Q: How does this starting nanobody sit on its target, the GlcG protein from a Dehalococcoidia bacterium?

Target: MIEQQTLGLAEAEKAVTAMTEEASKGGRPMSMAVVDAWGNLISFARMNGASPLTARMAINKAYTAASFGIDTRNVNQWFKDAGKDVAWYDDHRLTVIHGGVAIRTKEGTLVGAIGTSGRHEDEDEALALVGKKALEDDI

Starting nanobody: EVKLVESGGGLVQPGGSLRLSCAASGSTFSKLAVGWYRQTPGKQRDLVADIDSDGDIYYGDSVKGRFTISRDNTKNTVYLQMNSLKPEDTAVYYCYGAEGFSKSYWGQGTQVTVSS

Folding the sequences together gives this model.
């Protein structure tokens, strides 16, 4: 029998609040998602005016980062280096677009992930890192 | 540091057109996401339209099909062509520039009034 540490609702809401506050300072409206260690959605926010696609993409980026245990930027690089296609995994939720960030404890345990969408993929990633930073004292 | 200066505001009748310009100085304009917000008294600023550094364009739902944003990196200028203006478009329009989440820049605003 194995215990699995994961993000809970309190941590997920803390991250979403931090990201919403940062994104509200200006720019295109965005969607933010936090998933647990298994890639299941815990908390989600869609800013007014963010398209339905941003909602799906934020969730999928979080799911992907949790599934691979690394940021989607690094998933993208891994597929390029290996000469493989993410479509071969036969999971339409997987995406290599930047903006998914894996969340690990100081001991290195994967506990969940954050995903965001609504701007350029590097800006999406920067916002997800704001959410991760907000959790630094909890993990 | 980037300085943004708007021009082109004014009074126009419903159904009319205006073209706003925003000239940028002091920094590398081509690396900015640039665009326009508007604000009516007592309300928060609404994003009207922007163009990111890769040229990808966003329009707010209330202006799609009526407004056109463009940028000219050789002139360090962003434009907003506003057609089919409605009284609801009355606001102060602000030019906005951003380098991701690290730095944002705002113009002083230009008044647009749509009234018969």
């Amino acid at each position: 029998m194995i215990e699995q540490q994961t993000l809970g609702l309190a941590e997920a809401e803390k991250a979403v609040t931090a990201m919403t506050e940062e994104a509200s300072k200006g720019g295109r409206p965005m969607s933010m998602a936090v998933v647990d260690a298994w890639g299941n959605l815990i908390s989600f926010a869609r800013m007014n005016g963010a398209s339905p696609l941003t909602a799906r993409m934020a969730i999928n980026k979080a799911y992907t980062a949790a599934s691979f245990g690394i940021d989607t930027r690094n998933v993208n690089q891994w597929f390029k280096d290996a000469g493989k296609d993410v479509a071969w995994y036969d999971d339409h939720r997987l995406t290599v677009i930047h903006g998914g960030v894996a969340i690990r404890t100081k001991e290195g345990t994967l506990v969940g992930a954050i995903g965001t969408s609504g701007r350029h993929e590097d800006e999406d990633e920067a916002l997800a890192l704001v959410g991760k930073k907000a959790l630094e004292d909890d993990i | 540091e980037v300085k943004l200066v708007e021009s082109g505001g004014g009074l126009v009748q419903p159904g009319g057109s205006l073209r706003l310009s925003c000239a940028a100085s002091g920094s590398t304009f081509s690396k900015l996401a640039v665009g326009w917000y508007r604000q009516t008294p007592g309300k928060q600023r609404d994003l009207v339209a922007d163009i990111d550094s890769d040229g990808d364009i966003y329009y707010g739902d209330s202006v799609k099909g009526r407004f056109t944003i463009s940028r000219d990196n050789t002139k360090n200028t962003v434009y907003l062509q506003m057609n089919s203006l409605k009284p609801e478009d009355t606001a102060v329009y602000y030019c906005y520039g951003a380098e991701g989440f690290s730095k944002s820049y705002w113009g002083q605003g230009t008044q647009v009034t749509v009234s018969s």

A: It covers a target loop and neighbouring helices. Binder D50 and D56 form salt bridges with target R28, while binder L47 and Y58 lie against it. Binder F101, in CDR3, nestles among target E22, R119, E123, A126 and L127. All structures and binding outcomes here are computed estimates, not measurements.

Q: Binder Y58 rests on target R28 and P29, while S104 makes no lasting contact. What is the verdict on Y58->W with S104->R?

A: Favourable; predicted binding goes up, and this candidate becomes the parent sequence, the basis for further mutations. W58 keeps the same partners. R104 forms a salt bridge with target E22, hydrogen-bonds to its backbone and leans on K25. The new charge pair, the broader ring or both may be responsible.

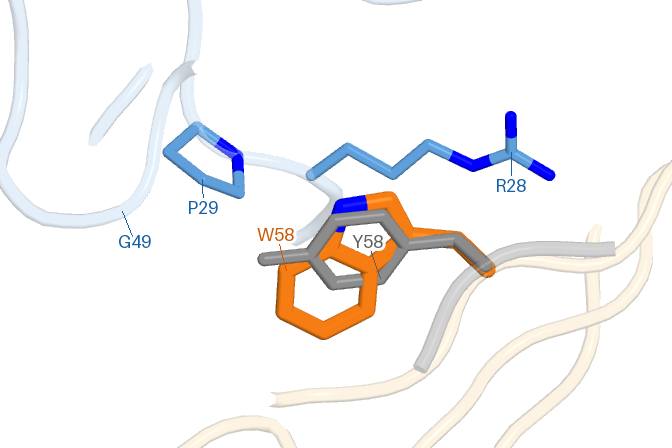
Y58->W near target R28 and P29, with the old side chain gray, the new one orange and target residues blue. These views use one predicted model apiece and draw its polar contacts as dashes; the description keeps to bonds found in a majority of the models.

Q: Binder D52 grazes target R28 and H120, and F101 lies against the helices. What is the net effect of D52->N with F101->D?

A: A large predicted loss, so the parent sequence stays. No reliable binding arrangement emerges. Aspartate plausibly sacrifices the ring's packing while bringing negative charge near target E22 and E123, though D52->N may contribute.

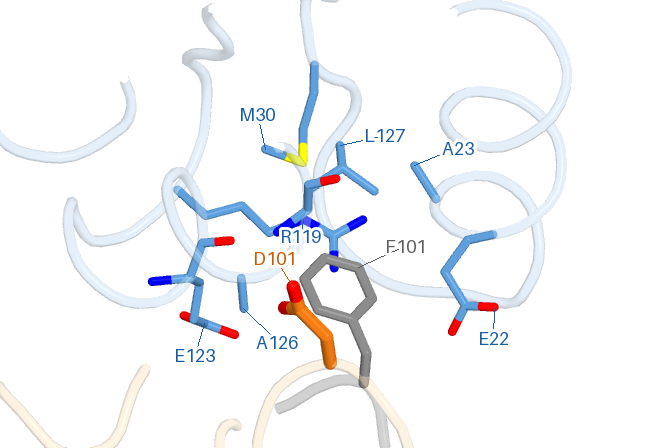
F101->D, overlaid on the parent's pose, among target E22, R119, E123, A126 and L127.

Q: Binder W58 covers target R28 and P29, and R104 pairs with target E22. How would you categorise W58->Y with R104->E?

A: Strongly affinity-reducing in the prediction, with no dependable placement on the target. Tyrosine merely restores the starting residue, so suspicion falls on glutamate repelling target E22, but this candidate cannot separate the two.

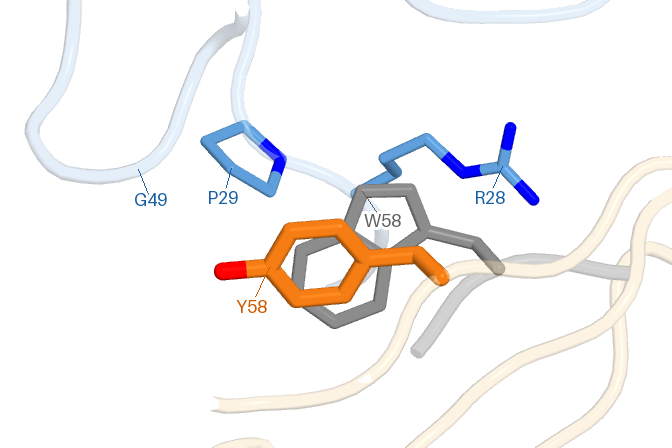
W58->Y beside target R28 and P29.

Q: Binder I57, in CDR2, only brushes target R28. Does I57->Q raise predicted binding?

A: It does, and Q57 joins the parent sequence. Glutamine has the same marginal contact with target R28, so the contacts do not explain the gain.

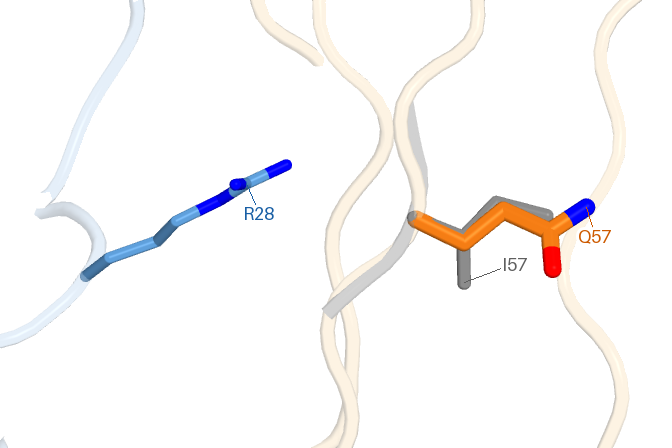
I57->Q near target R28.

Q: Binder A33, in CDR1, has no consistent target partner. Is A33->S worth synthesizing for tighter binding?

A: Likely yes; modelled binding improves, and S33 is kept. Serine just reaches target E123. A small hydroxyl may suit that acidic neighbour, although no hydrogen bond to it is evident.

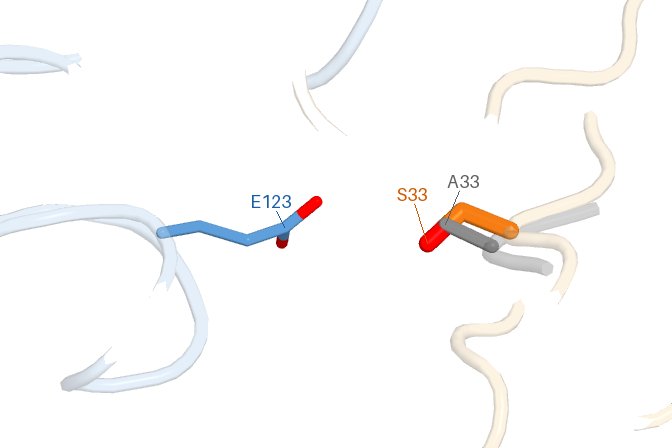
A33->S near target E123.

Q: Binder F101 spans the helical patch, and R104 pairs with target E22 while close to the like-charged K25. How does F101->V with R104->Y stack up against the parent sequence?

A: Behind it in predicted binding. V101 retains target E22, A126 and L127 but loses R119 and E123. Y104 rests on target K25 and G26, without a salt bridge. Elsewhere, binder D54 settles against target H120, and binder Y96 leaves target G26. Valine's shorter reach and the missing charge pair could both matter.

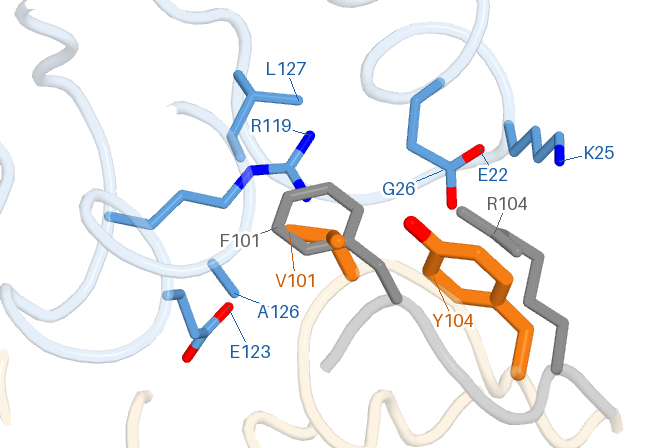
F101->V and R104->Y with target E22, K25, G26, R119, E123, A126 and L127.

Q: Binder D54 now only skims target H120, while W58 lies over target R28 and P29. What verdict would you give D54->Y with W58->D?

A: Very unfavourable; predicted binding drops sharply, and the nanobody's position becomes uncertain. Aspartate might attract arginine, but it cannot offer a ring's broad face to arginine and proline. That is a plausible cause, with the share of Y54 unknown.

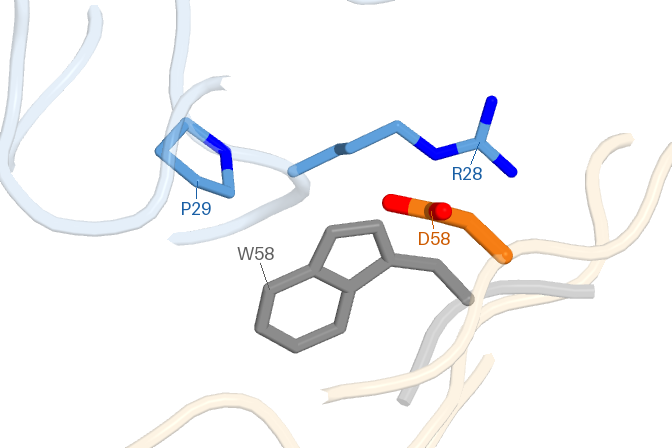
W58->D beside target R28 and P29.

Q: Binder D52 and D54 lightly touch target R28 and H120, respectively. What is the net effect of D52->Y with D54->N?

A: A net loss in computed binding. Y52 presses against target R28 and H120 and hydrogen-bonds to E123 and the H120 backbone. However, N54 has no lasting contact, and binder L47 loses target G27. The added bulk may shift the nanobody, or removing negative charges near a basic patch may cost more than the new bonds return.

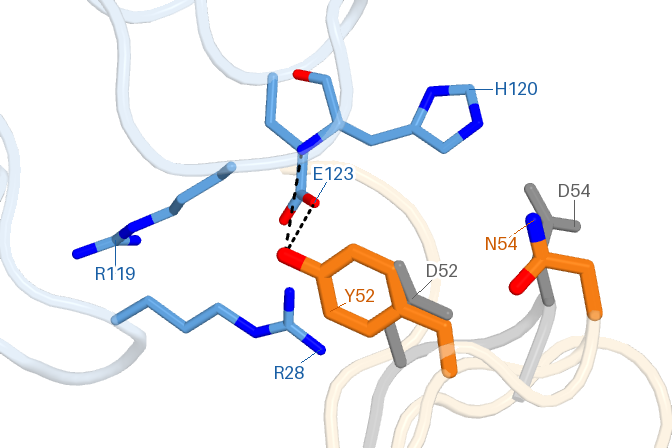
D52->Y and D54->N near target R28, R119, H120 and E123.

Q: Binder I51 scarcely meets target R28, while R104 engages target E22 and K25. Which category fits I51->V with R104->A?

A: Affinity-reducing, by a large predicted margin. V51 keeps the faint contact, but A104 no longer holds on to the target. Losing arginine's salt bridge and hydrogen bond is the apparent explanation, although valine could also alter the nanobody's internal packing.

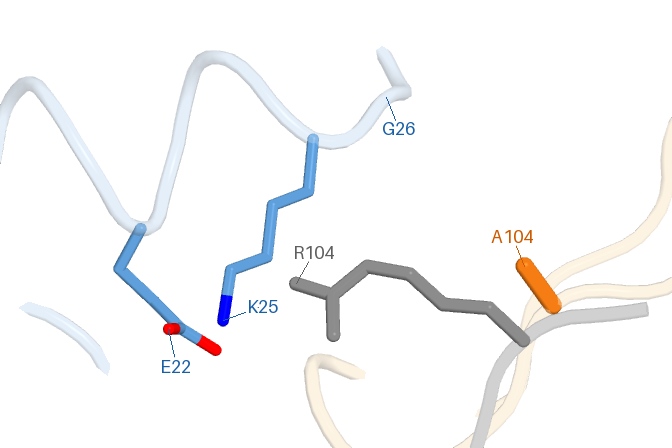
R104->A with target E22, K25 and G26.

Q: Binder S33 just reaches target E123, and F101 sits against the helices. Does S33->R with F101->H raise predicted binding?

A: It doesn't; it lowers it greatly, leaving no trustworthy model of the complex. Histidine is smaller and more polar than phenylalanine and may suit target A126 and L127 poorly. Arginine could also crowd the space serine occupies.

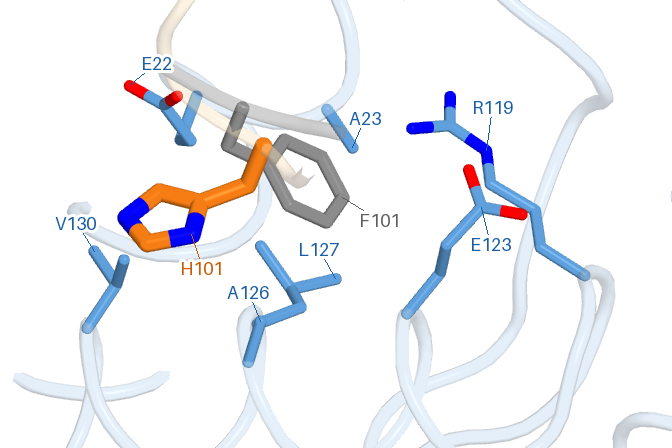
F101->H among target E22, R119, E123, A126 and L127.

Q: Binder I51 has only that glancing contact with target R28. Is I51->D worth making for tighter binding?

A: No, it is expected to bind far worse, and no convincing placement emerges. So faint a contact hardly explains this. Position 51 usually faces into a nanobody's core, where a charge could unsettle the support for CDR2.

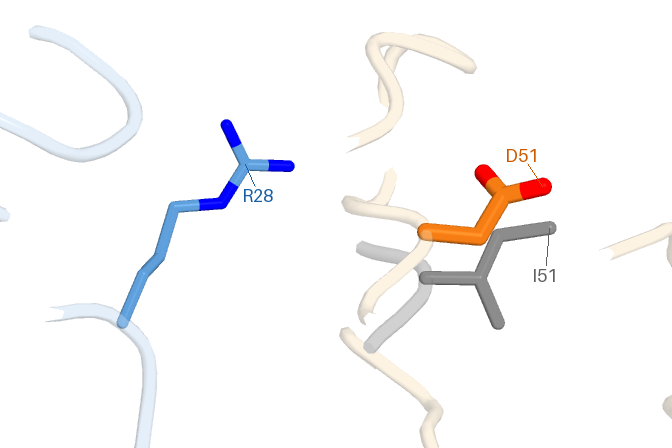
I51->D near target R28.

Q: Binder R104 bonds to both the side chain and backbone of target E22. How does R104->K compare with the parent sequence?

A: It falls behind in predicted binding. Lysine still lies against target K25 but makes neither bond to E22. Positive charge alone therefore seems insufficient; arginine's reach and its forked, hydrogen-donating tip probably matter.

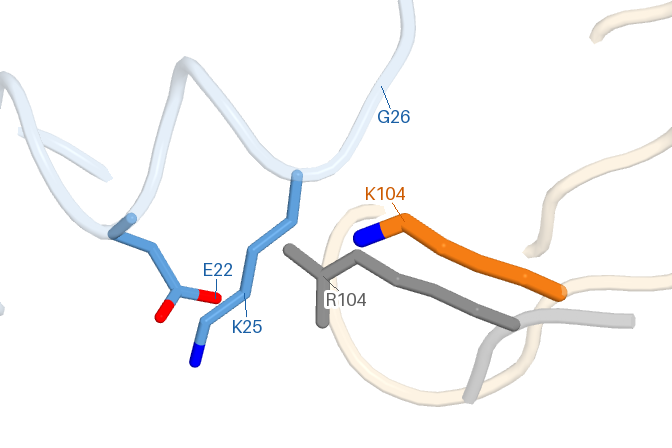
R104->K beside target E22, K25 and G26.

Q: Binder D52 sits at the fringe of target R28. What is your verdict on D52->F?

A: Unfavourable; modelled binding goes down, even though the ring lies against target R28, R119 and H120. As with tyrosine here, extra contact brings no benefit. This spot may prefer a small acidic residue beside the target's arginines.

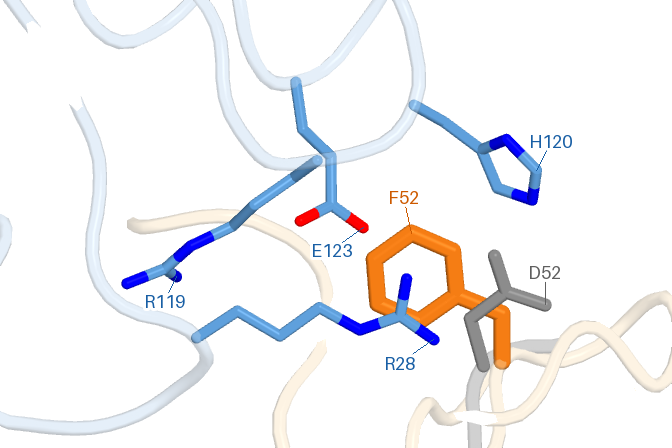
D52->F with target R28, R119, H120 and E123.

Q: Binder G100, next to F101, grazes target E123. What net effect does G100->L have?

A: A net loss in predicted binding. Leucine rests on target E123 and binder D54 on target H120, but binder Y96 loses target G26, and binder R104 approaches the like-charged target R119. These scattered changes suggest that a side chain here disturbs how CDR3 sits.

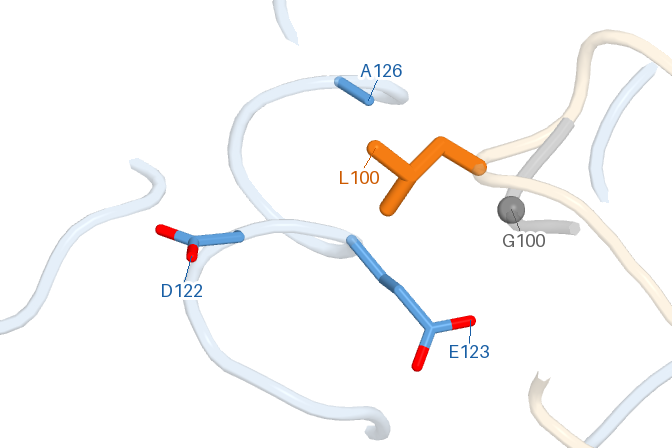
G100->L near target D122, E123 and A126.

Q: Binder D54 brushes target H120, and K103 has no regular partner. How do you categorise D54->F with K103->N?

A: Affinity-enhancing in the prediction, and both mutations enter the parent sequence. F54 lies against target H120, while N103 remains without a partner. Ring-against-ring packing is a reasonable explanation, but removing lysine's charge could help indirectly.

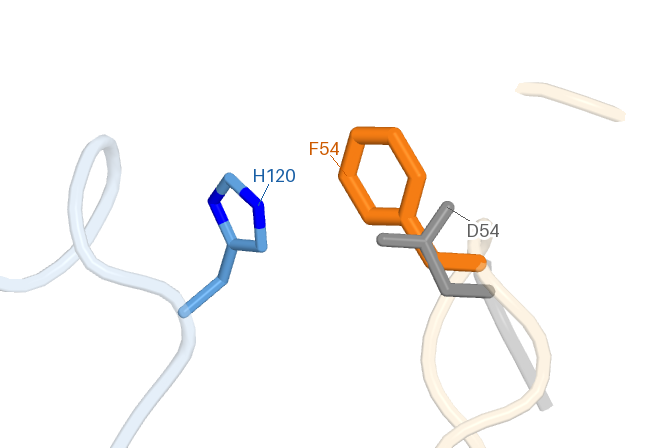
D54->F beside target H120.

Q: Binder I51 and G100 make slight contact with target R28 and E123, respectively. Does I51->F with G100->L raise predicted binding?

A: No, it lowers it steeply, and the complex has no reliable arrangement. Leucine alone is already unfavourable in the previous parent sequence, and a bulky ring at the probably inward-facing position 51 may add strain.

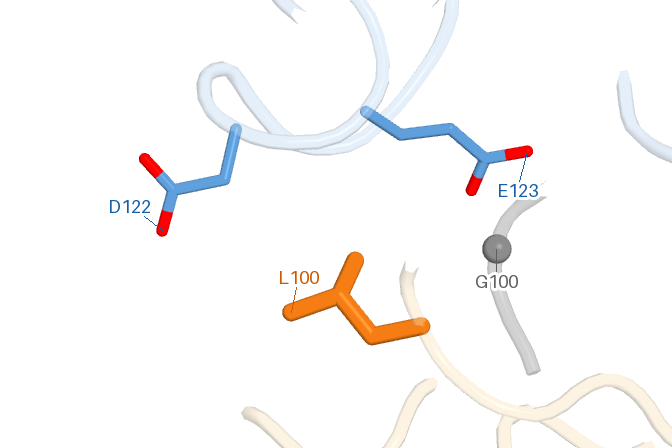
G100->L beside target D122 and E123.

Q: Binder D50 lies against target R28 and forms a salt bridge with it. Is D50->A worth synthesizing?

A: No, its computed binding is much worse. Alanine still touches target R28, and binder Y96 gains contact with target G27, but the salt bridge is gone. The charge pair appears to be what makes this position valuable.

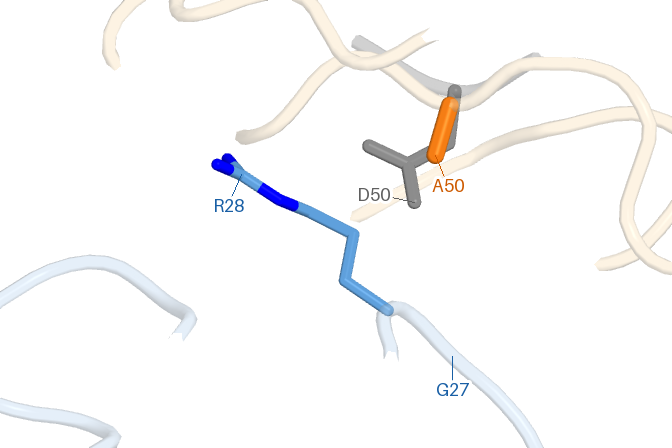
D50->A with target G27 and R28.

Q: Binder G100 lies just within reach of target E123. How does G100->R stack up against the parent sequence?

A: Far behind it in predicted binding. Arginine only skims target D122 and E123, forming no salt bridge. Binder Y96 gains backbone hydrogen bonds to target G26 and G27 and rests on the latter, suggesting a shifted fit. As with leucine, losing glycine's small size or flexibility may be the cost.

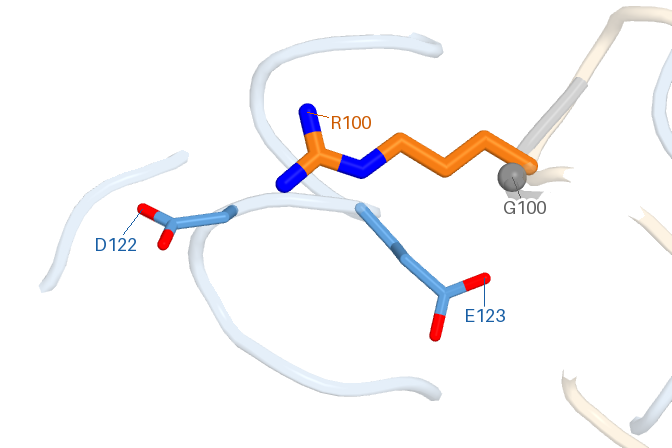
G100->R near target D122 and E123.

Q: Which design comes out best overall?

A: The one carrying A33->S, D54->F, I57->Q, Y58->W, K103->N and S104->R. Its predicted binding is far better than the starting design's, with moderate confidence in the modelled interface.

Final nanobody: EVKLVESGGGLVQPGGSLRLSCAASGSTFSKLSVGWYRQTPGKQRDLVADIDSFGDQWYGDSVKGRFTISRDNTKNTVYLQMNSLKPEDTAVYYCYGAEGFSNRYWGQGTQVTVSS

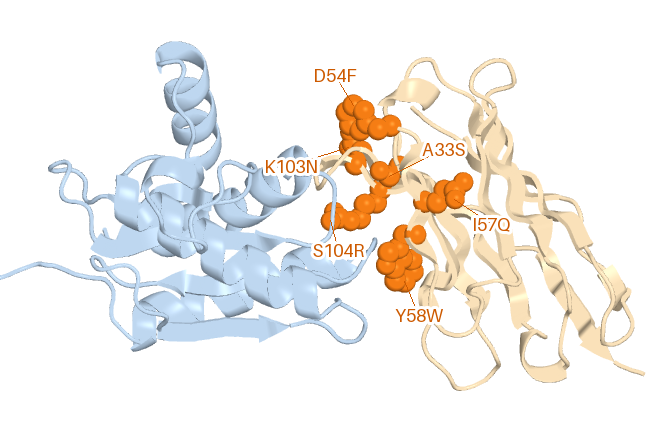
The whole final complex, with the target pale blue, the binder pale orange and side chains that differ from the start as orange spheres.

Q: What does this target want from a binder?

A: The predictions favour acidic side chains at binder positions 50 and 56 to pair with target R28, and an aromatic ring at 58 over target R28 and P29. Binder Y37, L47 and Y96 hold the adjoining target G26 and G27. On the helices, they favour phenylalanine at binder 101 and arginine at 104, where even lysine misses the bonds to target E22.

Binder S33 and Q57 each improve predicted binding despite minimal contact. A ring at binder 54 appears to suit target H120, although the gains with F54 and W58 each come alongside another mutation.

The predictions argue against removing the charge at binder 50, placing rings at 52, or replacing G100 with a large residue. They also favour keeping I51 and F101, though much of that evidence comes from paired mutations. Added contacts alone are a poor guide: they seem to help only when the existing charge pairs and loop fit survive.